# Reading a Designed Interface: A Minibinder on Ribose 5-Phosphate Isomerase B

## The target and its site

The target is ribose 5-phosphate isomerase B from a candidate-phyla bacterium. Enzymes of this family interconvert ribose 5-phosphate and ribulose 5-phosphate.

Target sequence: MLYLGADHRGFALKESLKRYLAKQGVAFEDLGAASLVPGDDYVDYGLAVAKAVANDPEAHKGVLICGSGIGMSIVANKIKGARAALVTELRQAVAARTDDDSNVLVLEADATTPDRGIEIAEKWLNTSFSGAESHQRRLDKIKELEEGSFC

The binder is a minibinder of 66 residues, built mainly from helices.

Starting design: QPPPFPGFSPEERFEKIKIQALHALRLLRDYPASDESAEGRAVRAWIDATRRELGALWDEAYRLVQ

Backbone model:
Amino acid sequence: MLYLGADHRGFALKESLKRYLAKQGVAFEDLGAASLVPGDDYVDYGLAVAKAVANDPEAHKGVLICGSGIGMSIVANKIKGARAALVTELRQAVAARTDDDSNVLVLEADATTPDRGIEIAEKWLNTSFSGAESHQRRLDKIKELEEGSFC
Amino acid sequence: QPPPFPGFSPEERFEKIKIQALHALRLLRDYPASDESAEGRAVRAWIDATRRELGALWDEAYRLVQ
Repeated sequence: MLYLGADHRGFALKESLKRYLAKQGVAFEDLGAASLVPGDDYVDYGLAVAKAVANDPEAHKGVLICGSGIGMSIVANKIKGARAALVTELRQAVAARTDDDSNVLVLEADATTPDRGIEIAEKWLNTSFSGAESHQRRLDKIKELEEGSFC
Repeated sequence: QPPPFPGFSPEERFEKIKIQALHALRLLRDYPASDESAEGRAVRAWIDATRRELGALWDEAYRLVQ
């Protein structure tokens, strides 16, 4: 399942992305905001999406959008099982998937045109994890850290 | 009086106006005025708020280049 979330800064890009995904026949659930809420807190949407992804991190994905993308990245990465990647370039969308099996994409609405944001999201959603031993080994270390085994 | 994004040059401020205008234009194309859905109404509310914000940003940027 794909989950979407955005604060007031990311609202327009989220709605453009929803229209695109609907036209492509991609199922999604919008966890908010459903309308413009001036001054809302990205933490609320970031937490909702990251928790939904973490319920099944191998099957669920999320897209989070705020002004700079920094806050959404921070919040999502505090949730065990969520691996959030802030992506501003197409090559990063590929690497975030192939190398790191990111399950949450974060977009910077303040500096991203609607066409560019959709292009990044499409590339990210359609790129598979490599399965390479070295990539999986690094993910296993991150999982150990989240469980406290590594420290 | 919370500051806007401090450290932005006039060029950076005009770039922000451009990006917001591109978001508005895409939404206007995808959600015509005849769209009475909940999504269509939410988009139009965003456009109304954004139009006012863009006007204020333009006025501020214009003052900085005089």

Structures and outcomes alike were computed: models of each complex were used to judge binding, and nothing was measured in a laboratory.

The site on the target has two main parts. One is a helix carrying H8, R9, F11, A12, L13, E15, S16, R19 and K23, which mixes greasy patches with positive charge. The other is the loop A109 to T113, which runs into a helix with P114, D115 and I118. The strand residue E108 and the loop residues A34 to L36 lie at the edges.

In the starting model, the binder's helix 1 lay across both parts, with I19, L22, H23, R26, L27 and D30 facing the target. Its helix 2 added A42, V43 and W46, while F5 and Y31 reached in from loops. Each design below was compared with the incumbent, the best design up to that point.

## H23Y with A49K

This design changed H23, in the middle of helix 1, to tyrosine, and A49, on helix 2, to lysine. Its affinity for the target was estimated to be far lower than that of the incumbent, which stayed in place.

H23 had packed on the target's A12, L13 and P114, and its side chain had hydrogen-bonded to the backbone of T112. A49 had only grazed L36. The variant's pose was not predicted with confidence, so its new contacts cannot be read. The bulkier tyrosine may have fitted poorly where histidine had been, but A49K came with it and the two effects cannot be separated.

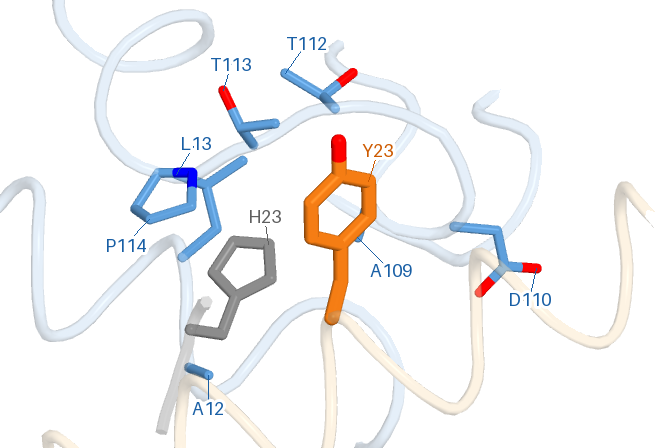
H23Y, laid onto the earlier design's pose, with the old side chain in gray, the new one in orange and target residues including A12, L13, T112 and P114 in blue. Here and below, any dashes link polar atoms that lie close in one sampled model; some don't hold up in repeat predictions, and the text doesn't count them.

## L22A

L22, also on helix 1, was shortened to alanine. After this mutation, the binder was predicted to show rough parity in affinity with the incumbent, which was kept.

L22 had packed on the target's P114, and A22 still did. Alanine is also nonpolar, which probably helped the contact survive the loss of bulk.

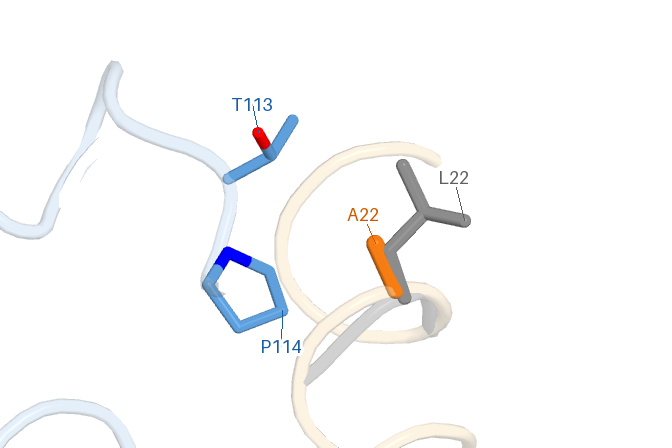
L22A on the binder, shown with T113 and P114 of the target.

## K16I

K16, near the start of helix 1, became isoleucine. The annotation for this design: K16I was predicted to make the binder bind the target much worse. The incumbent remained.

The lysine had made only marginal contact with the target's D110, and the variant gave no trustworthy pose to compare. A plausible reason is charge: isoleucine removed a positive group that sat near an acidic residue.

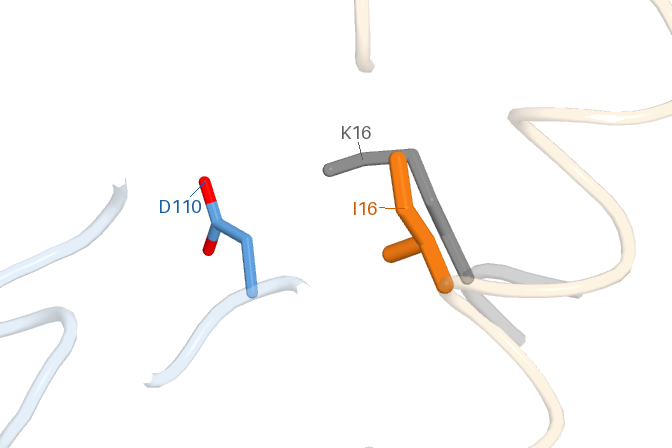
K16I, laid onto the earlier design's pose, beside D110 of the target.

## D35S

D35, in the loop between the binder's two helices, was replaced by serine. For the D35S variant, the predicted affinity showed a plain loss, and the mutation was not carried forward.

D35 had lightly touched the target's R19, while S35 held no lasting contact. Elsewhere, the binder's R26 no longer packed on I118, and Y31 no longer packed on R19. Serine lacks the negative charge that could favor a neighboring arginine, which may account for part of the loss.

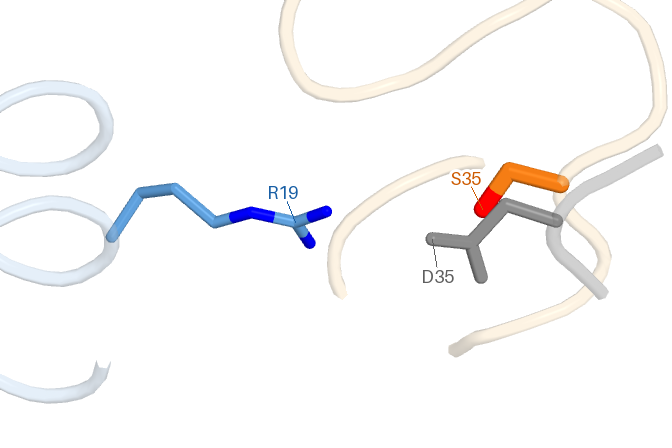
D35S in the binder's loop, with R19 of the target.

## Y31W

Y31, in the loop just after helix 1, became tryptophan. The effect of this mutation on predicted binding was neutral, so the incumbent stood.

Y31 had packed on the target's R19. W31 kept that contact and added E15, and the side chain of the binder's W46 gained a hydrogen bond to the backbone of H8. Against this, L27 and V43 lost their packing on E15, and W46 lost L36. Both residues are large aromatics, which likely explains why the contact with R19 persisted.

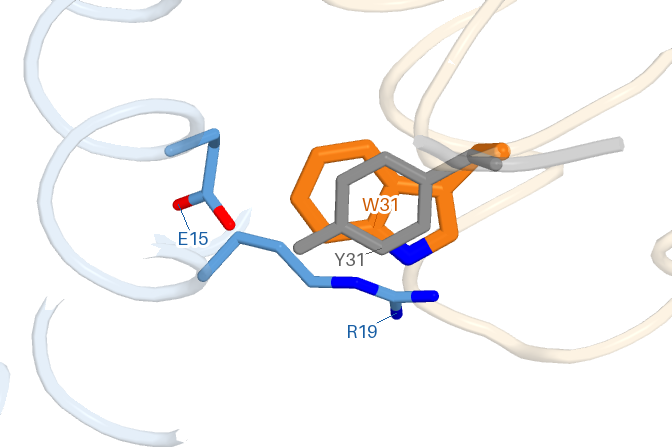
Y31W on the binder, with E15 and R19 of the target.

## S9T

S9, in the loop before helix 1, was changed to threonine. The S9T design's affinity was estimated to be far lower than that of the incumbent, which was retained.

S9 had no lasting contact with the target, and the model of the variant was too uncertain to show what changed. The contacts therefore do not explain this result.

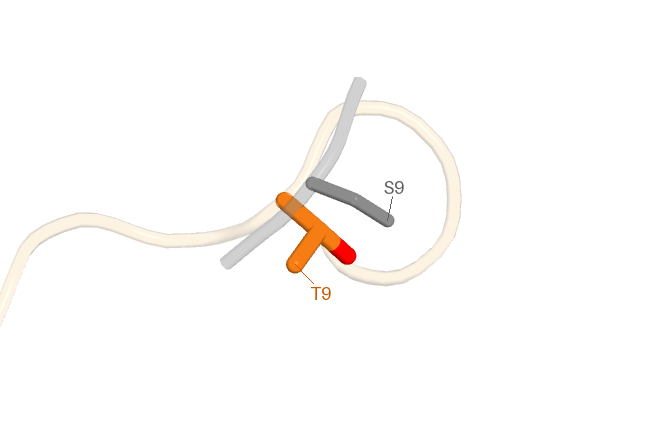
S9T, laid onto the earlier design's pose, with no target residue close enough to be drawn.

## E53M

E53, on helix 2, became methionine. After E53M, the binder was predicted to show a large loss in affinity relative to the incumbent, which kept its place.

The glutamate had sat at the fringe of contact with the target's R9, and the variant had no reliable pose. Methionine is uncharged, so the loss of a negative group near an arginine is a reasonable, though unproven, explanation.

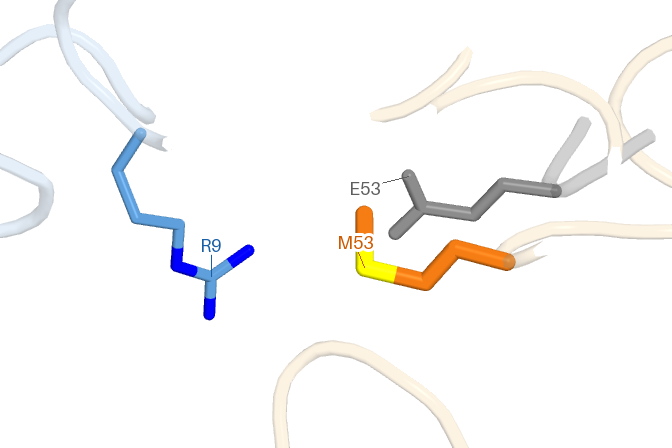
E53M, laid onto the earlier design's pose, beside R9 of the target.

## R26I

R26, on helix 1, was replaced by isoleucine. The annotation for this design: R26I was predicted to make the binder bind the target better. It became the new incumbent.

R26 had packed on the target's S16, P114 and I118 and formed a salt bridge with D115. I26 kept only the packing on P114. Changes elsewhere ran both ways. F5 now packed on D110, the side chain of W46 hydrogen-bonded to the backbone of H8, and E53 formed a salt bridge with R9. The backbone of D30 lost its hydrogen bond to R19, and W46 lost its packing on L36. The new contacts farther away may have outweighed the local losses, although the model cannot prove it.

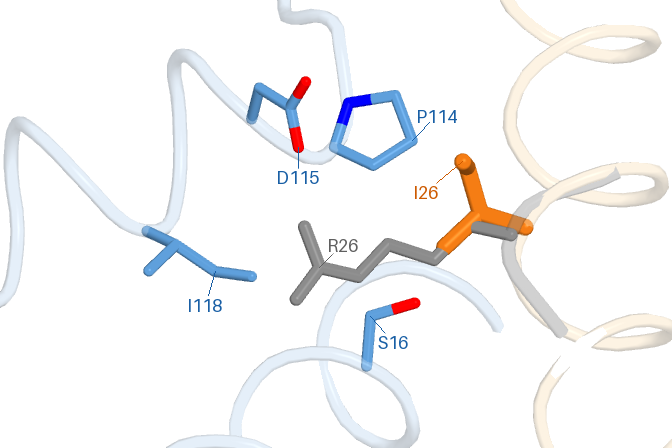
R26I on the binder, with S16, P114, D115 and I118 of the target.

## Y31D with A45T

Starting from the design with I26, this one changed Y31 to aspartate and A45, on helix 2, to threonine. For the pair, the predicted affinity showed a large loss, and neither mutation was kept.

Y31 had packed on the target's R19, and A45 had made slight contact with L36. No dependable pose emerged for the variant. Aspartate could in principle attract R19, but it lacks the aromatic ring that had packed there, which may have mattered more. The share due to A45T is unknown.

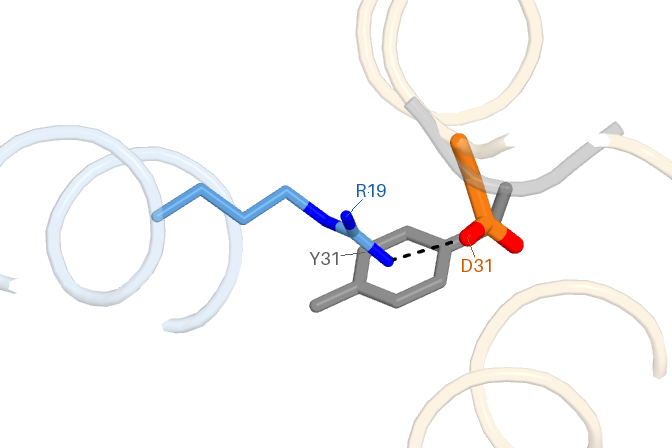
Y31D on the binder, with R19 of the target.

## D30E

D30, near the end of helix 1, was lengthened to glutamate. The effect of this mutation on predicted binding was strongly detrimental, and the incumbent was unchanged.

D30 had packed on the target's R19. The variant's pose was not confident, so the fate of that contact is unknown. Glutamate carries the same charge on a longer side chain, and the contacts offer no clear reason for so large a drop.

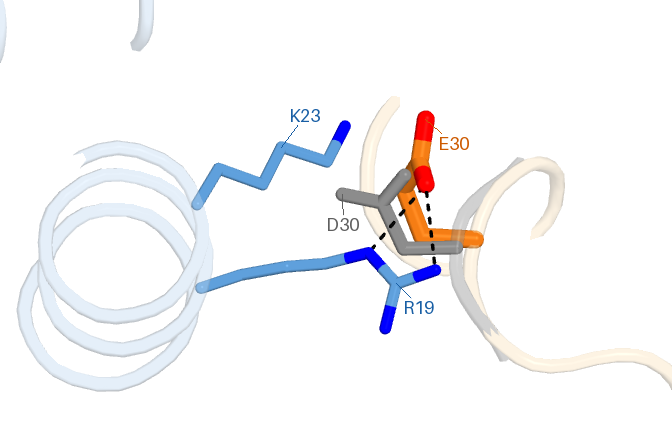
D30E on the binder, with R19 and K23 of the target.

## L27T

L27, at the center of helix 1, became threonine. The L27T variant's affinity was estimated to be far lower than that of the incumbent, which was kept.

L27 had packed on the target's A12 and E15, and the replacement could not be placed with confidence. Threonine is smaller and more polar than leucine, so it probably filled this partly greasy spot less well.

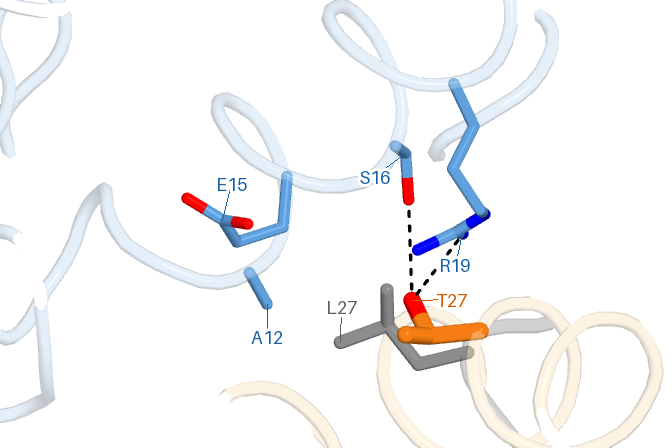
L27T on the binder, with A12, E15, S16 and R19 of the target.

## L27I with A42T

Here L27 became isoleucine, while A42, on helix 2, became threonine. After the double change, the binder was predicted to show a large loss in affinity relative to the incumbent, which stayed.

L27 had packed on the target's A12 and E15, and A42 on S35. The variant again lacked a trustworthy pose. Isoleucine is as greasy as leucine but branches differently, so shape may have been at fault, though this design cannot say which mutation did the damage.

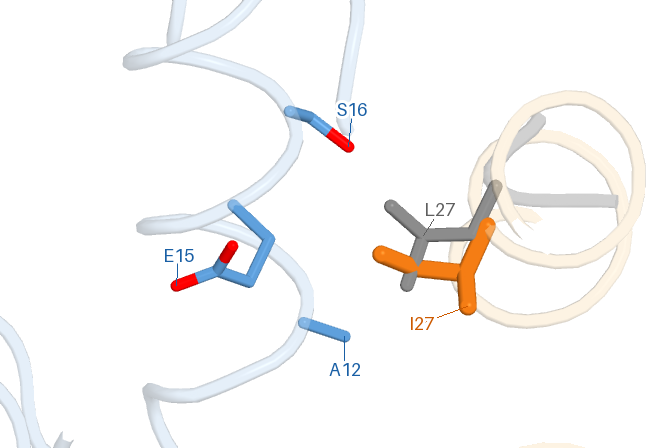
L27I from the double mutant, with A12, E15 and S16 of the target.

## L27I alone

This design carried L27I without A42T. The annotation: L27I was predicted to make the binder bind the target much worse. The incumbent held.

This time the contacts could be read. I27 still packed on the target's E15 but lost A12. H23 gained packing on T113, and its side chain gained a hydrogen bond to the backbone of A109, yet the overall prediction was still poor. The different branching of isoleucine probably cost the contact with A12. L27I was thus enough by itself for a large predicted loss, while the effect of A42T remains unknown.

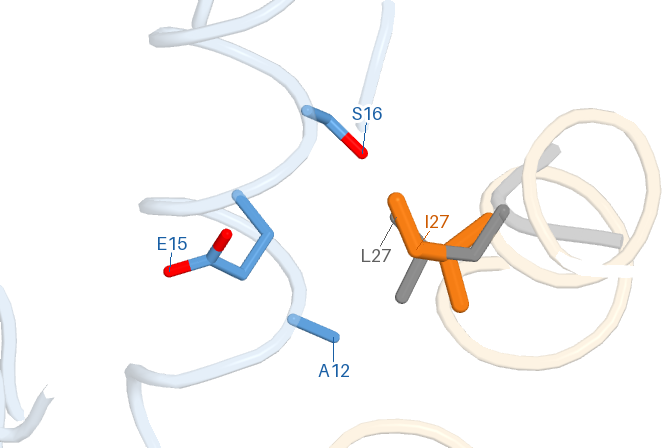
L27I as a single mutation, with A12, E15 and S16 of the target.

## I19N with H23F

I19, on helix 1, became asparagine, and H23 became phenylalanine. For this pair, the predicted affinity showed a large loss, and the incumbent was retained.

I19 had packed on the target's D110 and A111. H23 had packed on A12, L13 and P114, with its side chain hydrogen-bonded to the backbone of T112. The new pose was too uncertain to interpret. Phenylalanine's side chain cannot form that hydrogen bond, and asparagine is more polar than isoleucine. Either change could have contributed.

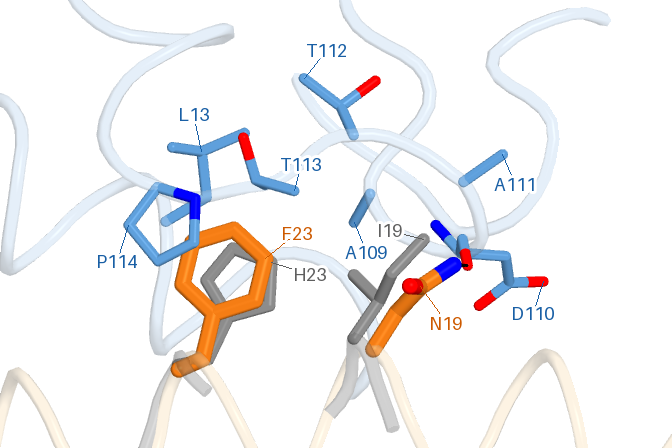
H23F and I19N on the binder, with target residues including L13, D110, A111, T112 and P114.

## L54M

L54, on helix 2, became methionine. The effect of this mutation on predicted binding was favorable, and M54 was carried forward alongside I26.

L54 had no lasting contact with the target, whereas M54 just brushed R9. Elsewhere, I19 lost its packing on D110. These small changes do not really explain the gain.

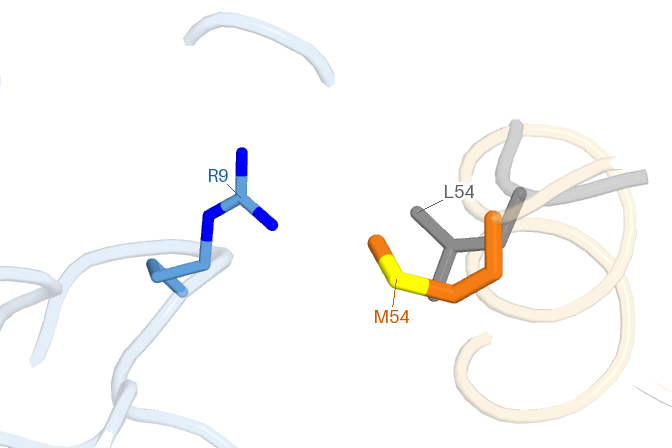
L54M on the binder, with R9 of the target.

## I26Y with D30E

On the design with I26 and M54, I26 became tyrosine and D30 became glutamate. This variant's affinity was estimated to be higher than that of the incumbent, and both mutations were adopted.

I26 had packed only on the target's P114, whereas Y26 covered S16, P114 and I118. D30 had packed on R19 and formed a salt bridge with it. E30 kept both interactions, added a salt bridge with K23, and hydrogen-bonded to R19 through its backbone. In addition, I19 packed on D110, L27 packed on S16, and the side chain of H23 hydrogen-bonded to the backbone of A109. The larger aromatic and the longer acid plausibly both widened the contact, but their separate contributions are unknown. D30E alone had fared badly in the earlier background with I26 and L54.

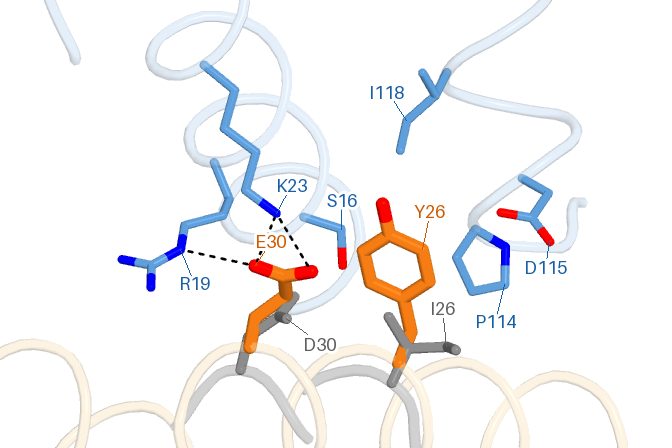
I26Y and D30E on the binder, with S16, R19, K23, P114, D115 and I118 of the target.

## K16R

K16 was changed to arginine. After K16R, the binder was predicted to show rough parity in affinity with the incumbent, which remained unchanged.

Both side chains made only light contact with the target's E108, D110 and A111. The side chain of the binder's Q20 gained a hydrogen bond to the backbone of D110. Arginine preserves the positive charge beside these acidic residues, which fits the neutral result.

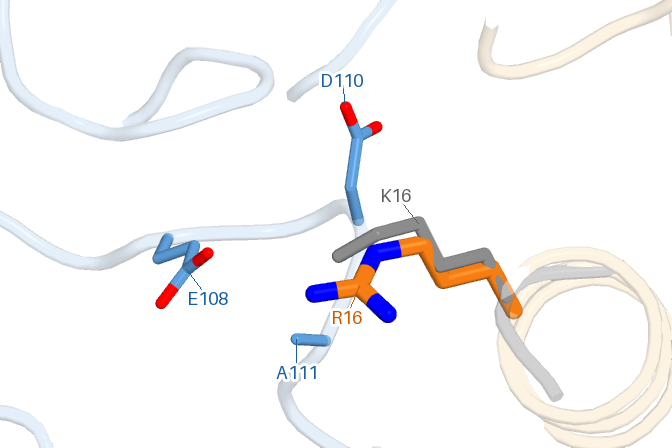
K16R on the binder, with E108, D110 and A111 of the target.

## E30D

E30 was returned to aspartate, with Y26 and M54 still present. The annotation for this design: E30D was predicted to make the binder bind the target worse. The glutamate was kept.

D30 held its packing and salt bridge with the target's R19, but the salt bridge with K23 and the backbone hydrogen bond to R19 were gone. L27 also lost S16, while the side chain of Y26 gained a hydrogen bond to D115. The shorter acid probably could not serve both positive residues.

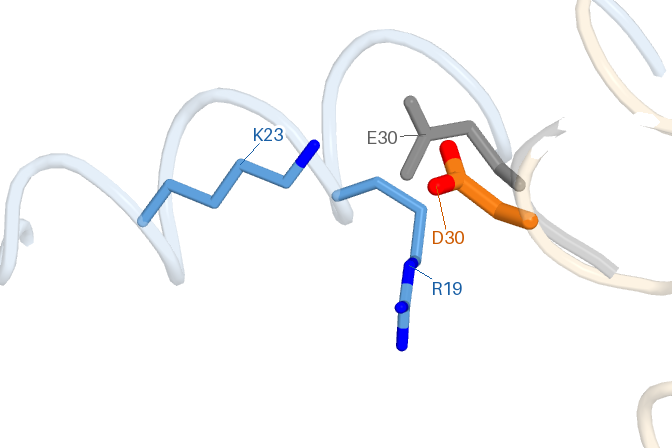
E30D on the binder, with R19 and K23 of the target.

## The final design

The last incumbent became the overall best. It differs from the starting design by R26Y, D30E and L54M, and its predicted gain over that design was large.

Final design: QPPPFPGFSPEERFEKIKIQALHALYLLREYPASDESAEGRAVRAWIDATRREMGALWDEAYRLVQ

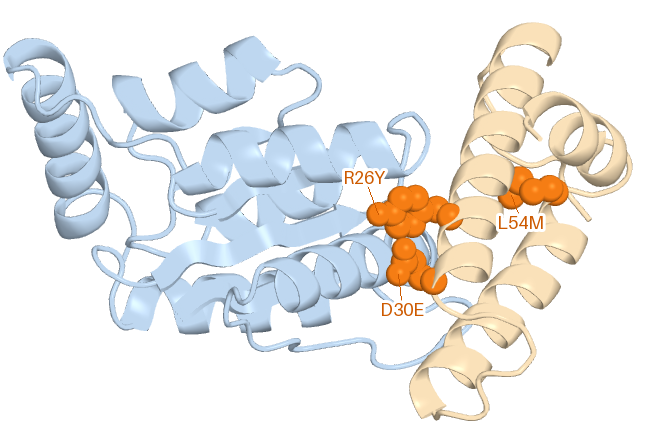
The whole final complex, with the target in pale blue, the binder in pale orange and the side chains that differ from the start as orange spheres.

## What this target wants from a binder

The predictions favor a helix 1 that fills the space between the target's first helix and its 109 to 114 segment. At position 27 they favor leucine: threonine and isoleucine both brought large predicted losses. At position 23 they favor histidine, which packs while its side chain hydrogen-bonds to the loop's backbone. Tyrosine and phenylalanine fared poorly there, but always with a second mutation. I19 also packs on this loop, though its only test was paired with H23F. Position 22 looks more forgiving, since alanine matched leucine.

Position 26 does not appear to need a positive charge. Isoleucine improved on arginine, and tyrosine made broader contact in a design that improved again, although D30E arrived with it.

Toward R19 and K23, the predictions favor acidic and aromatic side chains. With Y26 and M54 in place, glutamate was preferred to aspartate at position 30, but that preference may depend on the surroundings. Tyrosine and tryptophan were equivalent at position 31, and aspartate was preferred to serine at position 35.

Around the edges, charge again seems to matter. A positive residue suits position 16, near E108 and D110, and a glutamate suits position 53, near R9. W46 packs on F11 and A12 in the final model, but it was never varied.

The predictions advise against removing these charges, reshaping L27, or assuming that residues away from the interface are free to change. S9T brought a large predicted loss and L54M a gain, and the contacts explain neither.